The binder covered a mostly helical patch on a winged helix-turn-helix domain-containing protein from Thermoplasmata. This surface combined a tryptophan and several aliphatic side chains with polar and charged groups, spread over helices and the loop between them.

Target sequence: MKKKGKTFVLGNTNLTEEVGTNAGKIWKTLNIWGELDLPNLAKLADLNDKELFTALGWLAREDKVESDPSLRKWRLK

Starting minibinder, 94 residues: MSPEEALEEVVEMMESLEGYLSPEVRKKVRELAKLVEELGAKTVVEMLRKKDREATNEVKNAFLEALDEVEKADKKAGKELLEKVLEFLKLLRQ

Backbone model:
Amino acid sequence: MKKKGKTFVLGNTNLTEEVGTNAGKIWKTLNIWGELDLPNLAKLADLNDKELFTALGWLAREDKVESDPSLRKWRLK
Amino acid sequence: MSPEEALEEVVEMMESLEGYLSPEVRKKVRELAKLVEELGAKTVVEMLRKKDREATNEVKNAFLEALDEVEKADKKAGKELLEKVLEFLKLLRQ
């Protein structure tokens, strides 16, 4: 099914690869620095908010990261 | 560029931007600069790779606090410092 105009645009067809790469950036950043709050983690991993949260979710689902109860500071398990 | 040279460049830039920094953060930057001078940048890089707790905390606190204060005072200078920090981290992770 095709639509004319901009109703559908092919985006990043390698979303799993993109999320995995960004998760790697987060893992490496936390491996160096230990615990970081979210603004600094985004800054040092060189990720925008969307990239940060999707990749953090990936790592959390894999049980590779943990946070304090406020979900503001993150570290590797 | 080596991670040692990149670390030296970050420290030099933070020192050049000390006018943007509070006395507390300026002291942390000067202490990091002294650490790099006394031990050598290669040694500090090796300590970071081995996860030496004191070296890691000293570099982390100086970088993050300087970035925060510079960005608040001068967004362009903050972006330039961040670019240097990111280049260093890229090289450190290799």
């Amino acid at each position: 099914m095709k639509k004319k105009g901009k109703t559908f645009v092919l985006g990043n067809t390698n979303l799993t690869e993109e999320v995995g790469t960004n998760a790697g950036k987060i893992w490496k950043t936390l491996n160096i620095w230990g615990e970081l709050d979210l603004p600094n983690l985004a800054k040092l991993a060189d990720l925008n908010d969307k990239e940060l949260f999707t990749a953090l979710g990936w790592l959390a689902r894999e049980d590779k990261v943990e946070s304090d109860p406020s979900l503001r500071k993150w570290r590797l398990k | 560029m080596s991670p040692e040279e990149a670390l030296e460049e970050v420290v030099e830039m933070m020192e050049s931007l000390e006018g943007y920094l509070s006395p507390e953060v300026r002291k942390k930057v000067r202490e990091l600069a002294k650490l790099v001078e006394e031990l050598g940048a290669k040694t500090v890089v090796e300590m970071l790779r081995k996860k030496d707790r004191e070296a890691t905390n000293e570099v982390k606190n100086a970088f993050l606090e300087a970035l925060d204060e510079v960005e608040k005072a001068d967004k362009k200078a903050g972006k330039e410092l961040l670019e240097k920090v990111l280049e260093f981290l890229k090289l450190l992770r290799q």

In the starting complex, the binder's fourth helix lay across target Trp33 and reached Asn40, Lys43 and Leu44. Its fifth helix covered target Lys28, Thr29, Ile32 and Trp33, along with Lys43, Leu44 and Asp46, while a binder loop met target Asn31.

All structures and effects on binding described here were computed predictions, and none was measured. Each candidate was made from the running best and compared with it.

## Candidate 1: T56V

The binder bearing T56V was predicted to stick to the target better than the starting design. Both threonine and valine rested against target Trp33. They are similar in shape, but valine has a methyl in place of the hydroxyl, which probably suited the indole ring better. The mutation was kept.

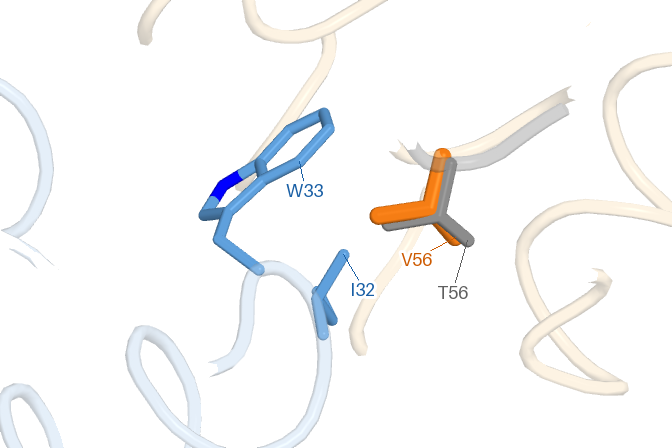
T56V near target Ile32 and Trp33, with the old side chain in gray, the new one in orange and target residues in blue. Each close-up shows one of several predicted models, with close polar atoms joined by dashes; the text follows the consensus of the predictions, so the two can differ.

## Candidate 2: R93G

With R93G, predicted binding was about the same as for the running best. Binder Arg93 had lain against target Lys28 and Ile32 and hydrogen-bonded to Thr29, whereas glycine made no lasting contact. Arginine apparently offered little net benefit here, but it stayed in place.

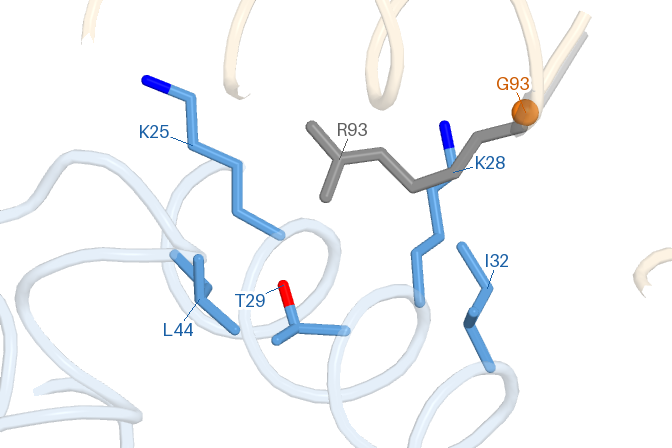
R93G with target Lys28, Thr29 and Ile32.

## Candidate 3: K51Y

According to the prediction, K51Y made the binder far worse at holding the target. Lys51, in the binder loop, had touched and hydrogen-bonded to target Asn31. With tyrosine, no reliable binding arrangement emerged, perhaps because a rigid ring could not reproduce the flexible reach of lysine. Lys51 was retained.

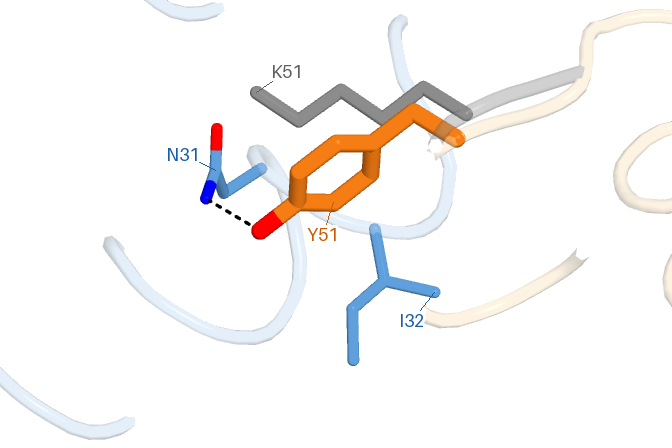
K51Y beside target Asn31 and Ile32.

## Candidate 4: V56L

Following V56L, the binder was expected to bind more weakly. Leucine preserved valine's contact with target Trp33 and also reached Ile32. The added contact did not help, suggesting that this space suited a compact nonpolar side chain better than a longer one. Valine stayed.

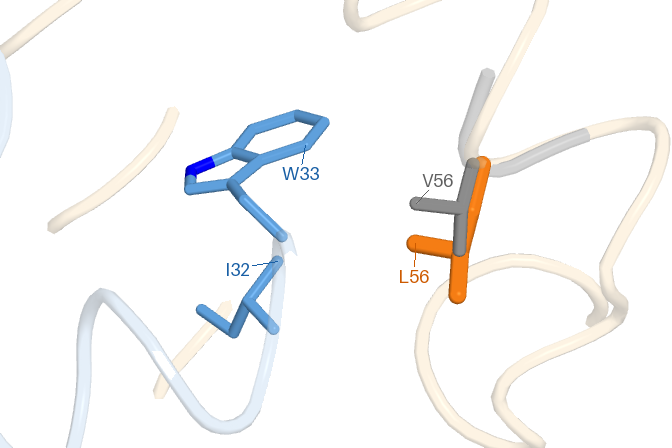
V56L beside target Ile32 and Trp33.

## Candidate 5: R93M

The binder bearing R93M outperformed the running best in the prediction. Methionine gave up the hydrogen bond to target Thr29 but still lay against Lys28 and Ile32. It plausibly supplied the nonpolar packing that glycine lacked, without arginine's positive charge beside a target lysine. The mutation was carried forward.

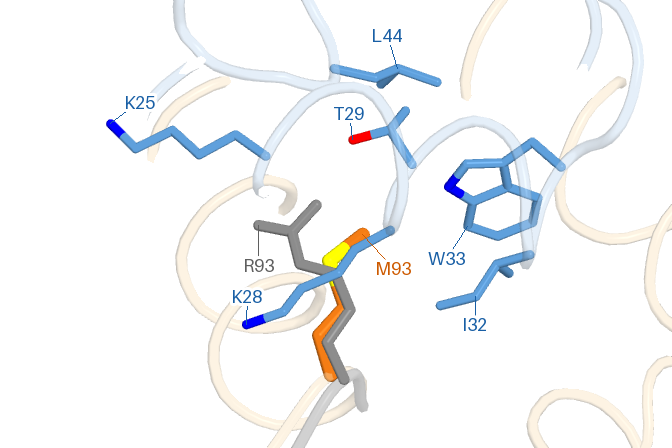
R93M with target Lys28, Thr29 and Ile32.

## Candidate 6: V59K and E71K

The modeled complex suggested that V59K and E71K together greatly loosened binding, and the binder's placement became uncertain. Binder Val59 had touched target Trp33, and binder Glu71 had formed a salt bridge with target Lys43. Either a charge in the nonpolar contact or repulsion from Lys43 could have been responsible. Neither mutation was kept.

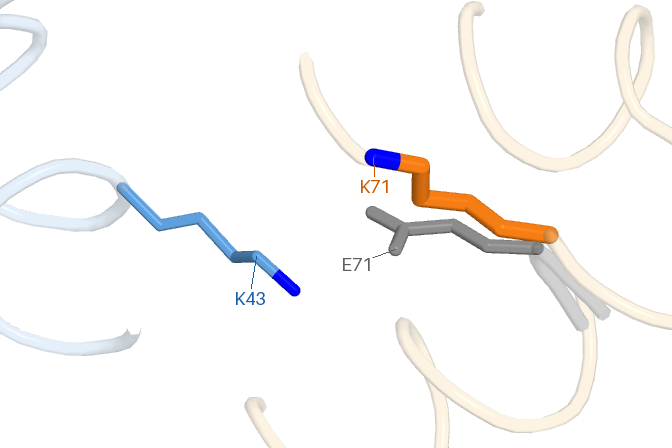
E71K near target Lys43, with the variant laid onto the earlier design's pose.

## Candidate 7: L48F

The binder bearing L48F was predicted to stick far less well than the running best. Leu48, on the binder's third helix, had only grazed target Trp33. Phenylalanine pressed against both Ile32 and Trp33, while binder Phe63 gained contact with Trp33 and binder Leu89 with Ile32. These gains did not explain the loss, although the larger ring may have strained the fit. Leu48 remained.

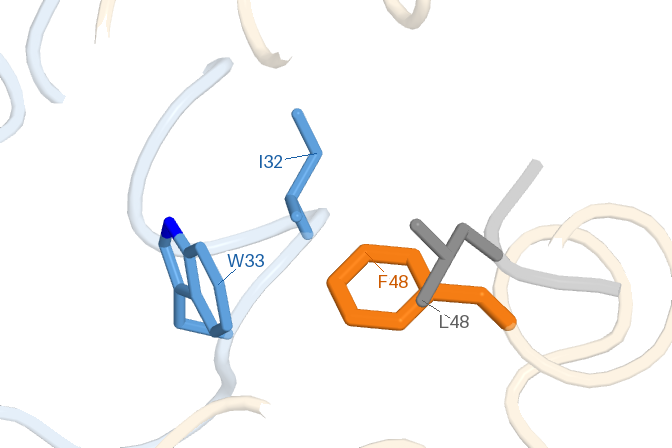
L48F beside target Ile32 and Trp33.

## Candidate 8: L64H

With L64H, modeled binding was much looser, and the binder could not be placed with confidence. Leu64, on its fourth helix, had nestled against target Asn40 and Leu44. A flat, polar imidazole was presumably a poor substitute in this partly hydrophobic contact, and the mutation was dropped.

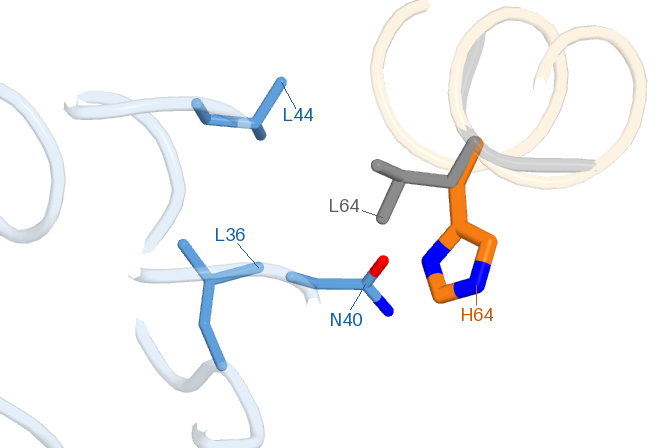
L64H near target Leu36, Asn40 and Leu44, with the variant laid onto the earlier design's pose.

## Candidate 9: K51N

According to the prediction, K51N left the binder much worse at holding the target, with no dependable binding geometry. Asparagine can donate hydrogen bonds, but it is shorter than lysine and uncharged. Together with the tyrosine result, this suggested that the contact with target Asn31 needed lysine's reach or charge. Lys51 stayed.

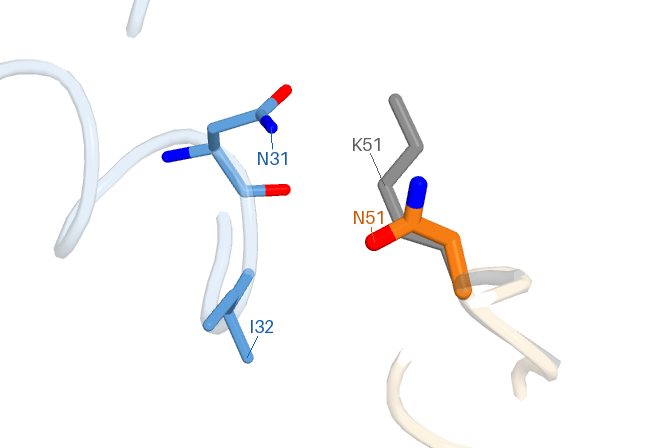
K51N near target Asn31 and Ile32, with the variant laid onto the earlier design's pose.

## Candidate 10: K60A and L64M

Following K60A and L64M, predicted binding was far weaker, and no convincing complex formed. Binder Lys60 had hydrogen-bonded to the backbone of target Trp33 and Glu35 while lying against Trp33 and Leu36. Alanine could not supply those bonds, but methionine might also have disturbed the contact of binder Leu64 with target Asn40 and Leu44. The effects could not be separated, and both mutations were discarded.

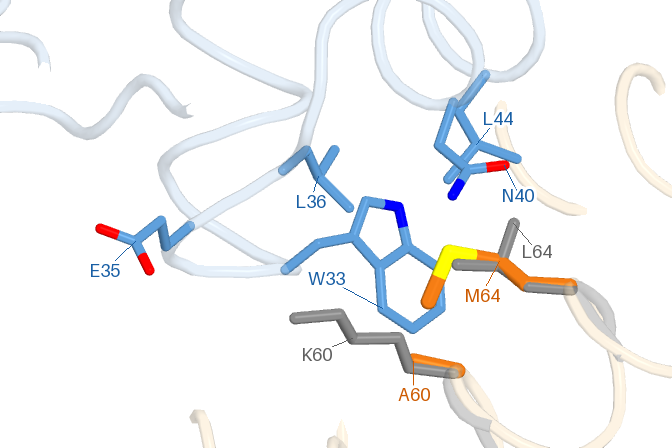
K60A and L64M with target Trp33, Glu35, Leu36, Asn40 and Leu44.

## Candidate 11: V85Y

The binder bearing V85Y was predicted to perform much like the running best. At this position on the fifth helix, valine and tyrosine each only brushed target Leu44. The larger ring apparently found nothing more to hold, and valine was retained.

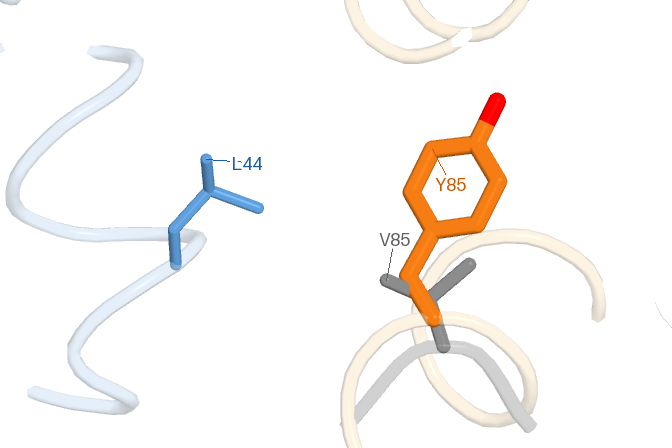
V85Y near target Leu44.

## Candidate 12: L89H

The modeled complex suggested that L89H tightened binding. Binder Leu89 had made nonpolar contacts with target Trp33 and Leu44. Histidine instead hydrogen-bonded to Thr29 and Trp33 and leaned against Thr29, while binder Phe88 and Leu92 gained contact with Trp33. The imidazole probably helped by satisfying polar groups that leucine could not. This candidate became the running best.

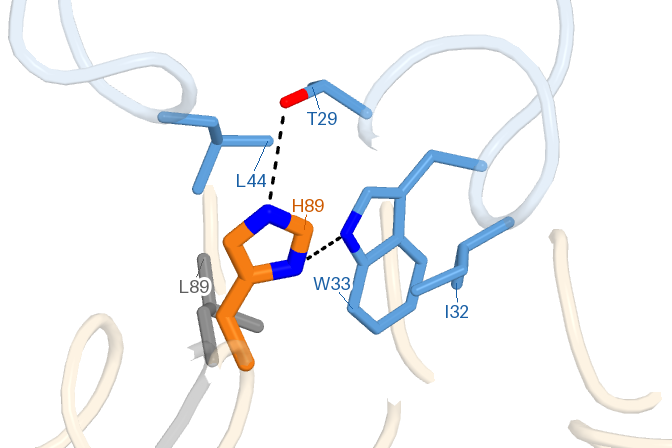
L89H among target Thr29, Ile32, Trp33 and Leu44.

## Candidate 13: F63Q and F88M

The binder bearing F63Q and F88M was predicted to stick better than the running best. Binder Phe63 had made no persistent target contact, and glutamine only skimmed target Trp33, while Met88 took over the contact of Phe88 with that ring. Binder His89 gained contact with target Leu44, and binder Leu86 lost touch with target Asp46. This comparison could not assign credit to either mutation, and both were carried forward.

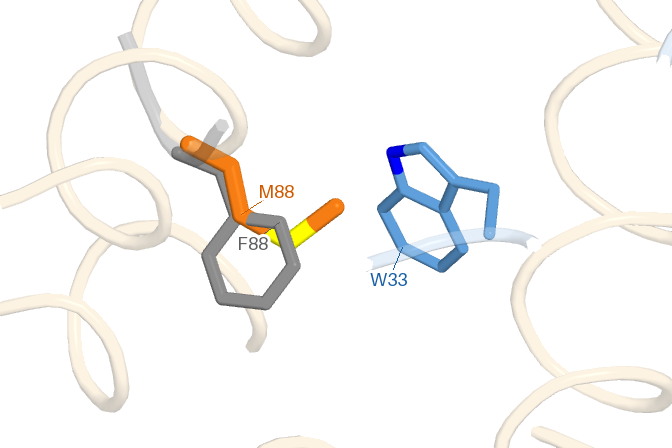
F88M beside target Trp33.

## Candidate 14: M88F

With M88F, computed binding was about level with the running best. Methionine and phenylalanine both lay against target Trp33, so either hydrophobic side chain seemed adequate. Because this reversal left Gln63 in place, it pointed to F63Q as the likelier source of the preceding gain, though its faint target contact did not explain why. Met88 was kept.

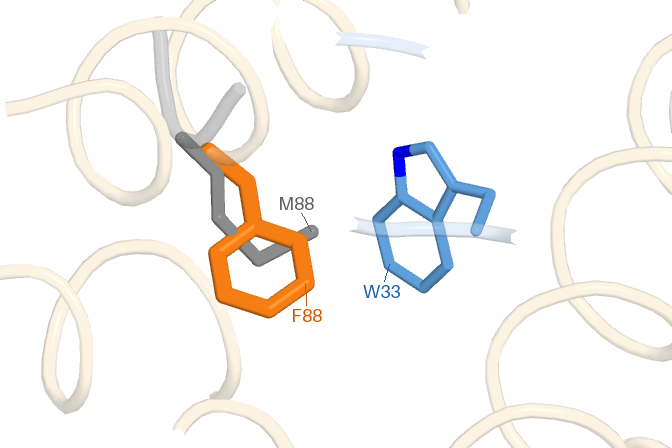
M88F beside target Trp33.

## Candidate 15: R30E and K79E

According to the prediction, R30E and K79E together made the binder no better or worse at holding the target. These positions, on its second and fifth helices, had no stable target contact before or after, which probably explained why reversing their charges mattered little. Neither mutation was adopted.

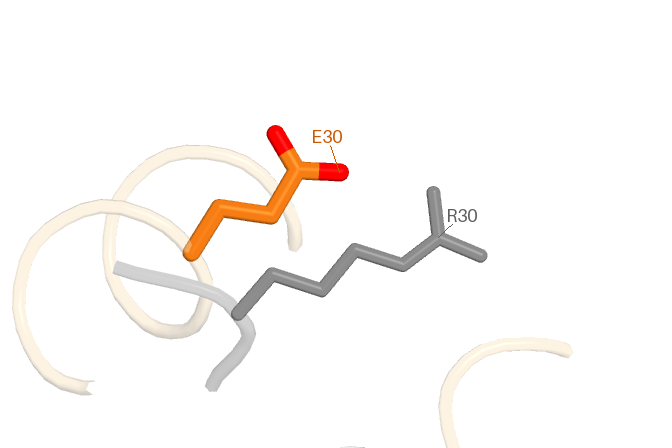
R30E, with no target residue close enough to be drawn.

## Candidate 16: K51L and V56L

Following K51L and V56L, the binder was expected to bind far more weakly, and its position on the target was unresolved. Binder Lys51 had hydrogen-bonded to both the backbone and side chain of target Asn31, which a leucine side chain cannot do. V56L, at the contact with target Trp33, had already been unfavorable alone, so both mutations may have contributed. Both were dropped.

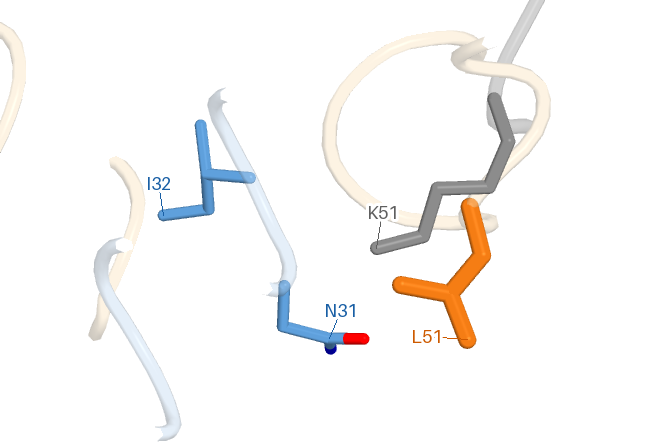
K51L near target Asn31 and Ile32.

## Candidate 17: D68S

The binder bearing D68S performed about like the running best in the prediction. Although position 68 lay on the fourth helix, neither aspartate nor serine consistently touched the target, so the lost charge seemed unimportant. Aspartate stayed.

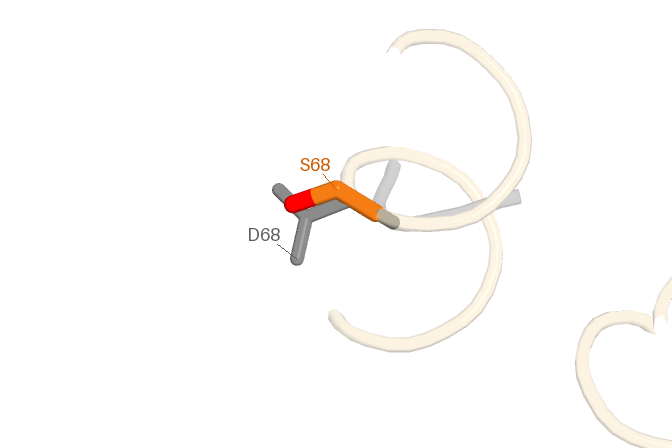
D68S, with no target residue near enough to be shown.

## Candidate 18: E38K

The modeled complex suggested that E38K left binding essentially unchanged. Neither glutamate nor lysine engaged the target from this site on the binder's second helix, consistent with a position outside the interface. The mutation was not kept.

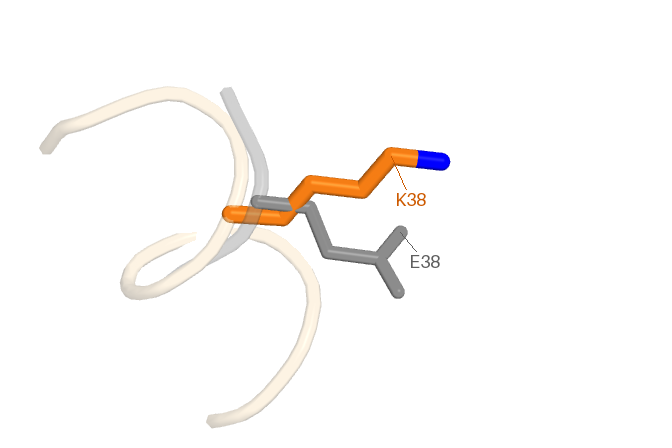
E38K, with no target residue within drawing range.

## Candidate 19: V85L

The binder bearing V85L was predicted to stick less well than the running best. Leucine lost valine's light touch on target Leu44, while binder Gln63 settled against target Trp33. Size alone was an unlikely cause, since tyrosine had been tolerated in an earlier design, and the contacts offered no clear explanation. Val85 remained.

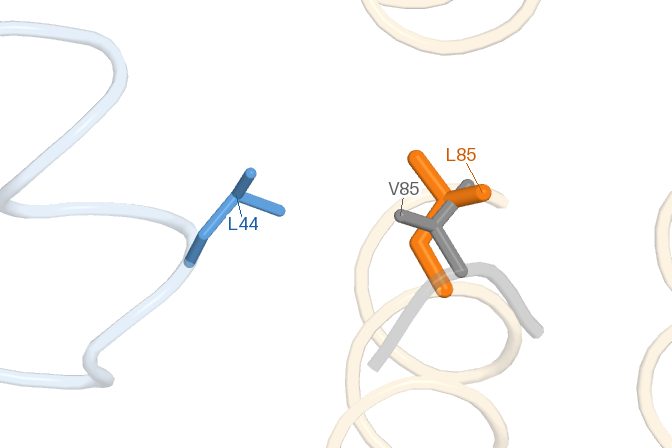
V85L near target Leu44.

## What the predictions favored

The overall best was candidate 13, carrying T56V, F63Q, F88M, L89H and R93M. Its interface was modeled with confidence, and its predicted binding was far better than that of the starting design.

Final sequence: MSPEEALEEVVEMMESLEGYLSPEVRKKVRELAKLVEELGAKTVVEMLRKKDREAVNEVKNAQLEALDEVEKADKKAGKELLEKVLEMHKLLMQ

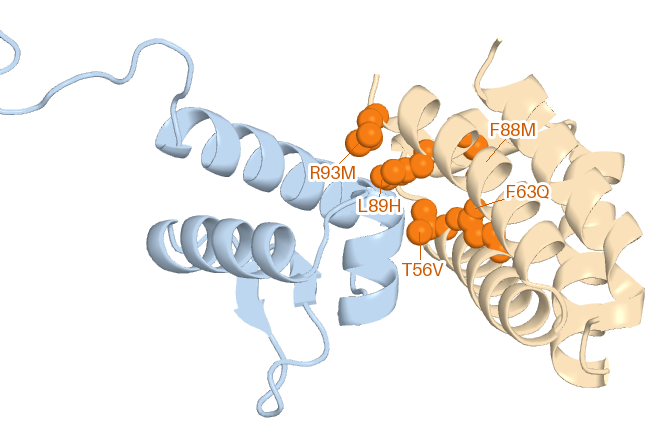
The whole final complex, with the target in pale blue, the binder in pale orange and side chains that differ from the start as orange spheres.

The predictions favored a close-fitting nonpolar surround for target Trp33, supplied by binder Leu48, Val56, Val59, Leu92 and either methionine or phenylalanine at 88. They preferred binder Met93 against target Lys28 and Ile32, and Leu64 against target Asn40 and Leu44, with binder Leu86 also covering Leu44. Glutamine appeared preferable to phenylalanine at binder position 63.

The favored polar contacts joined binder Lys51 to target Asn31, and binder His89 to target Thr29 and Trp33. Binder Lys60, bonded to the target backbone, and Glu71, paired with target Lys43, also seemed worth preserving, although each was changed only alongside another mutation.

Charge changes away from the interface offered no predicted gain. The choices to avoid, by these predictions, were replacing binder Lys51, adding bulk at 48 or 56, and placing histidine at 64 or leucine at 85.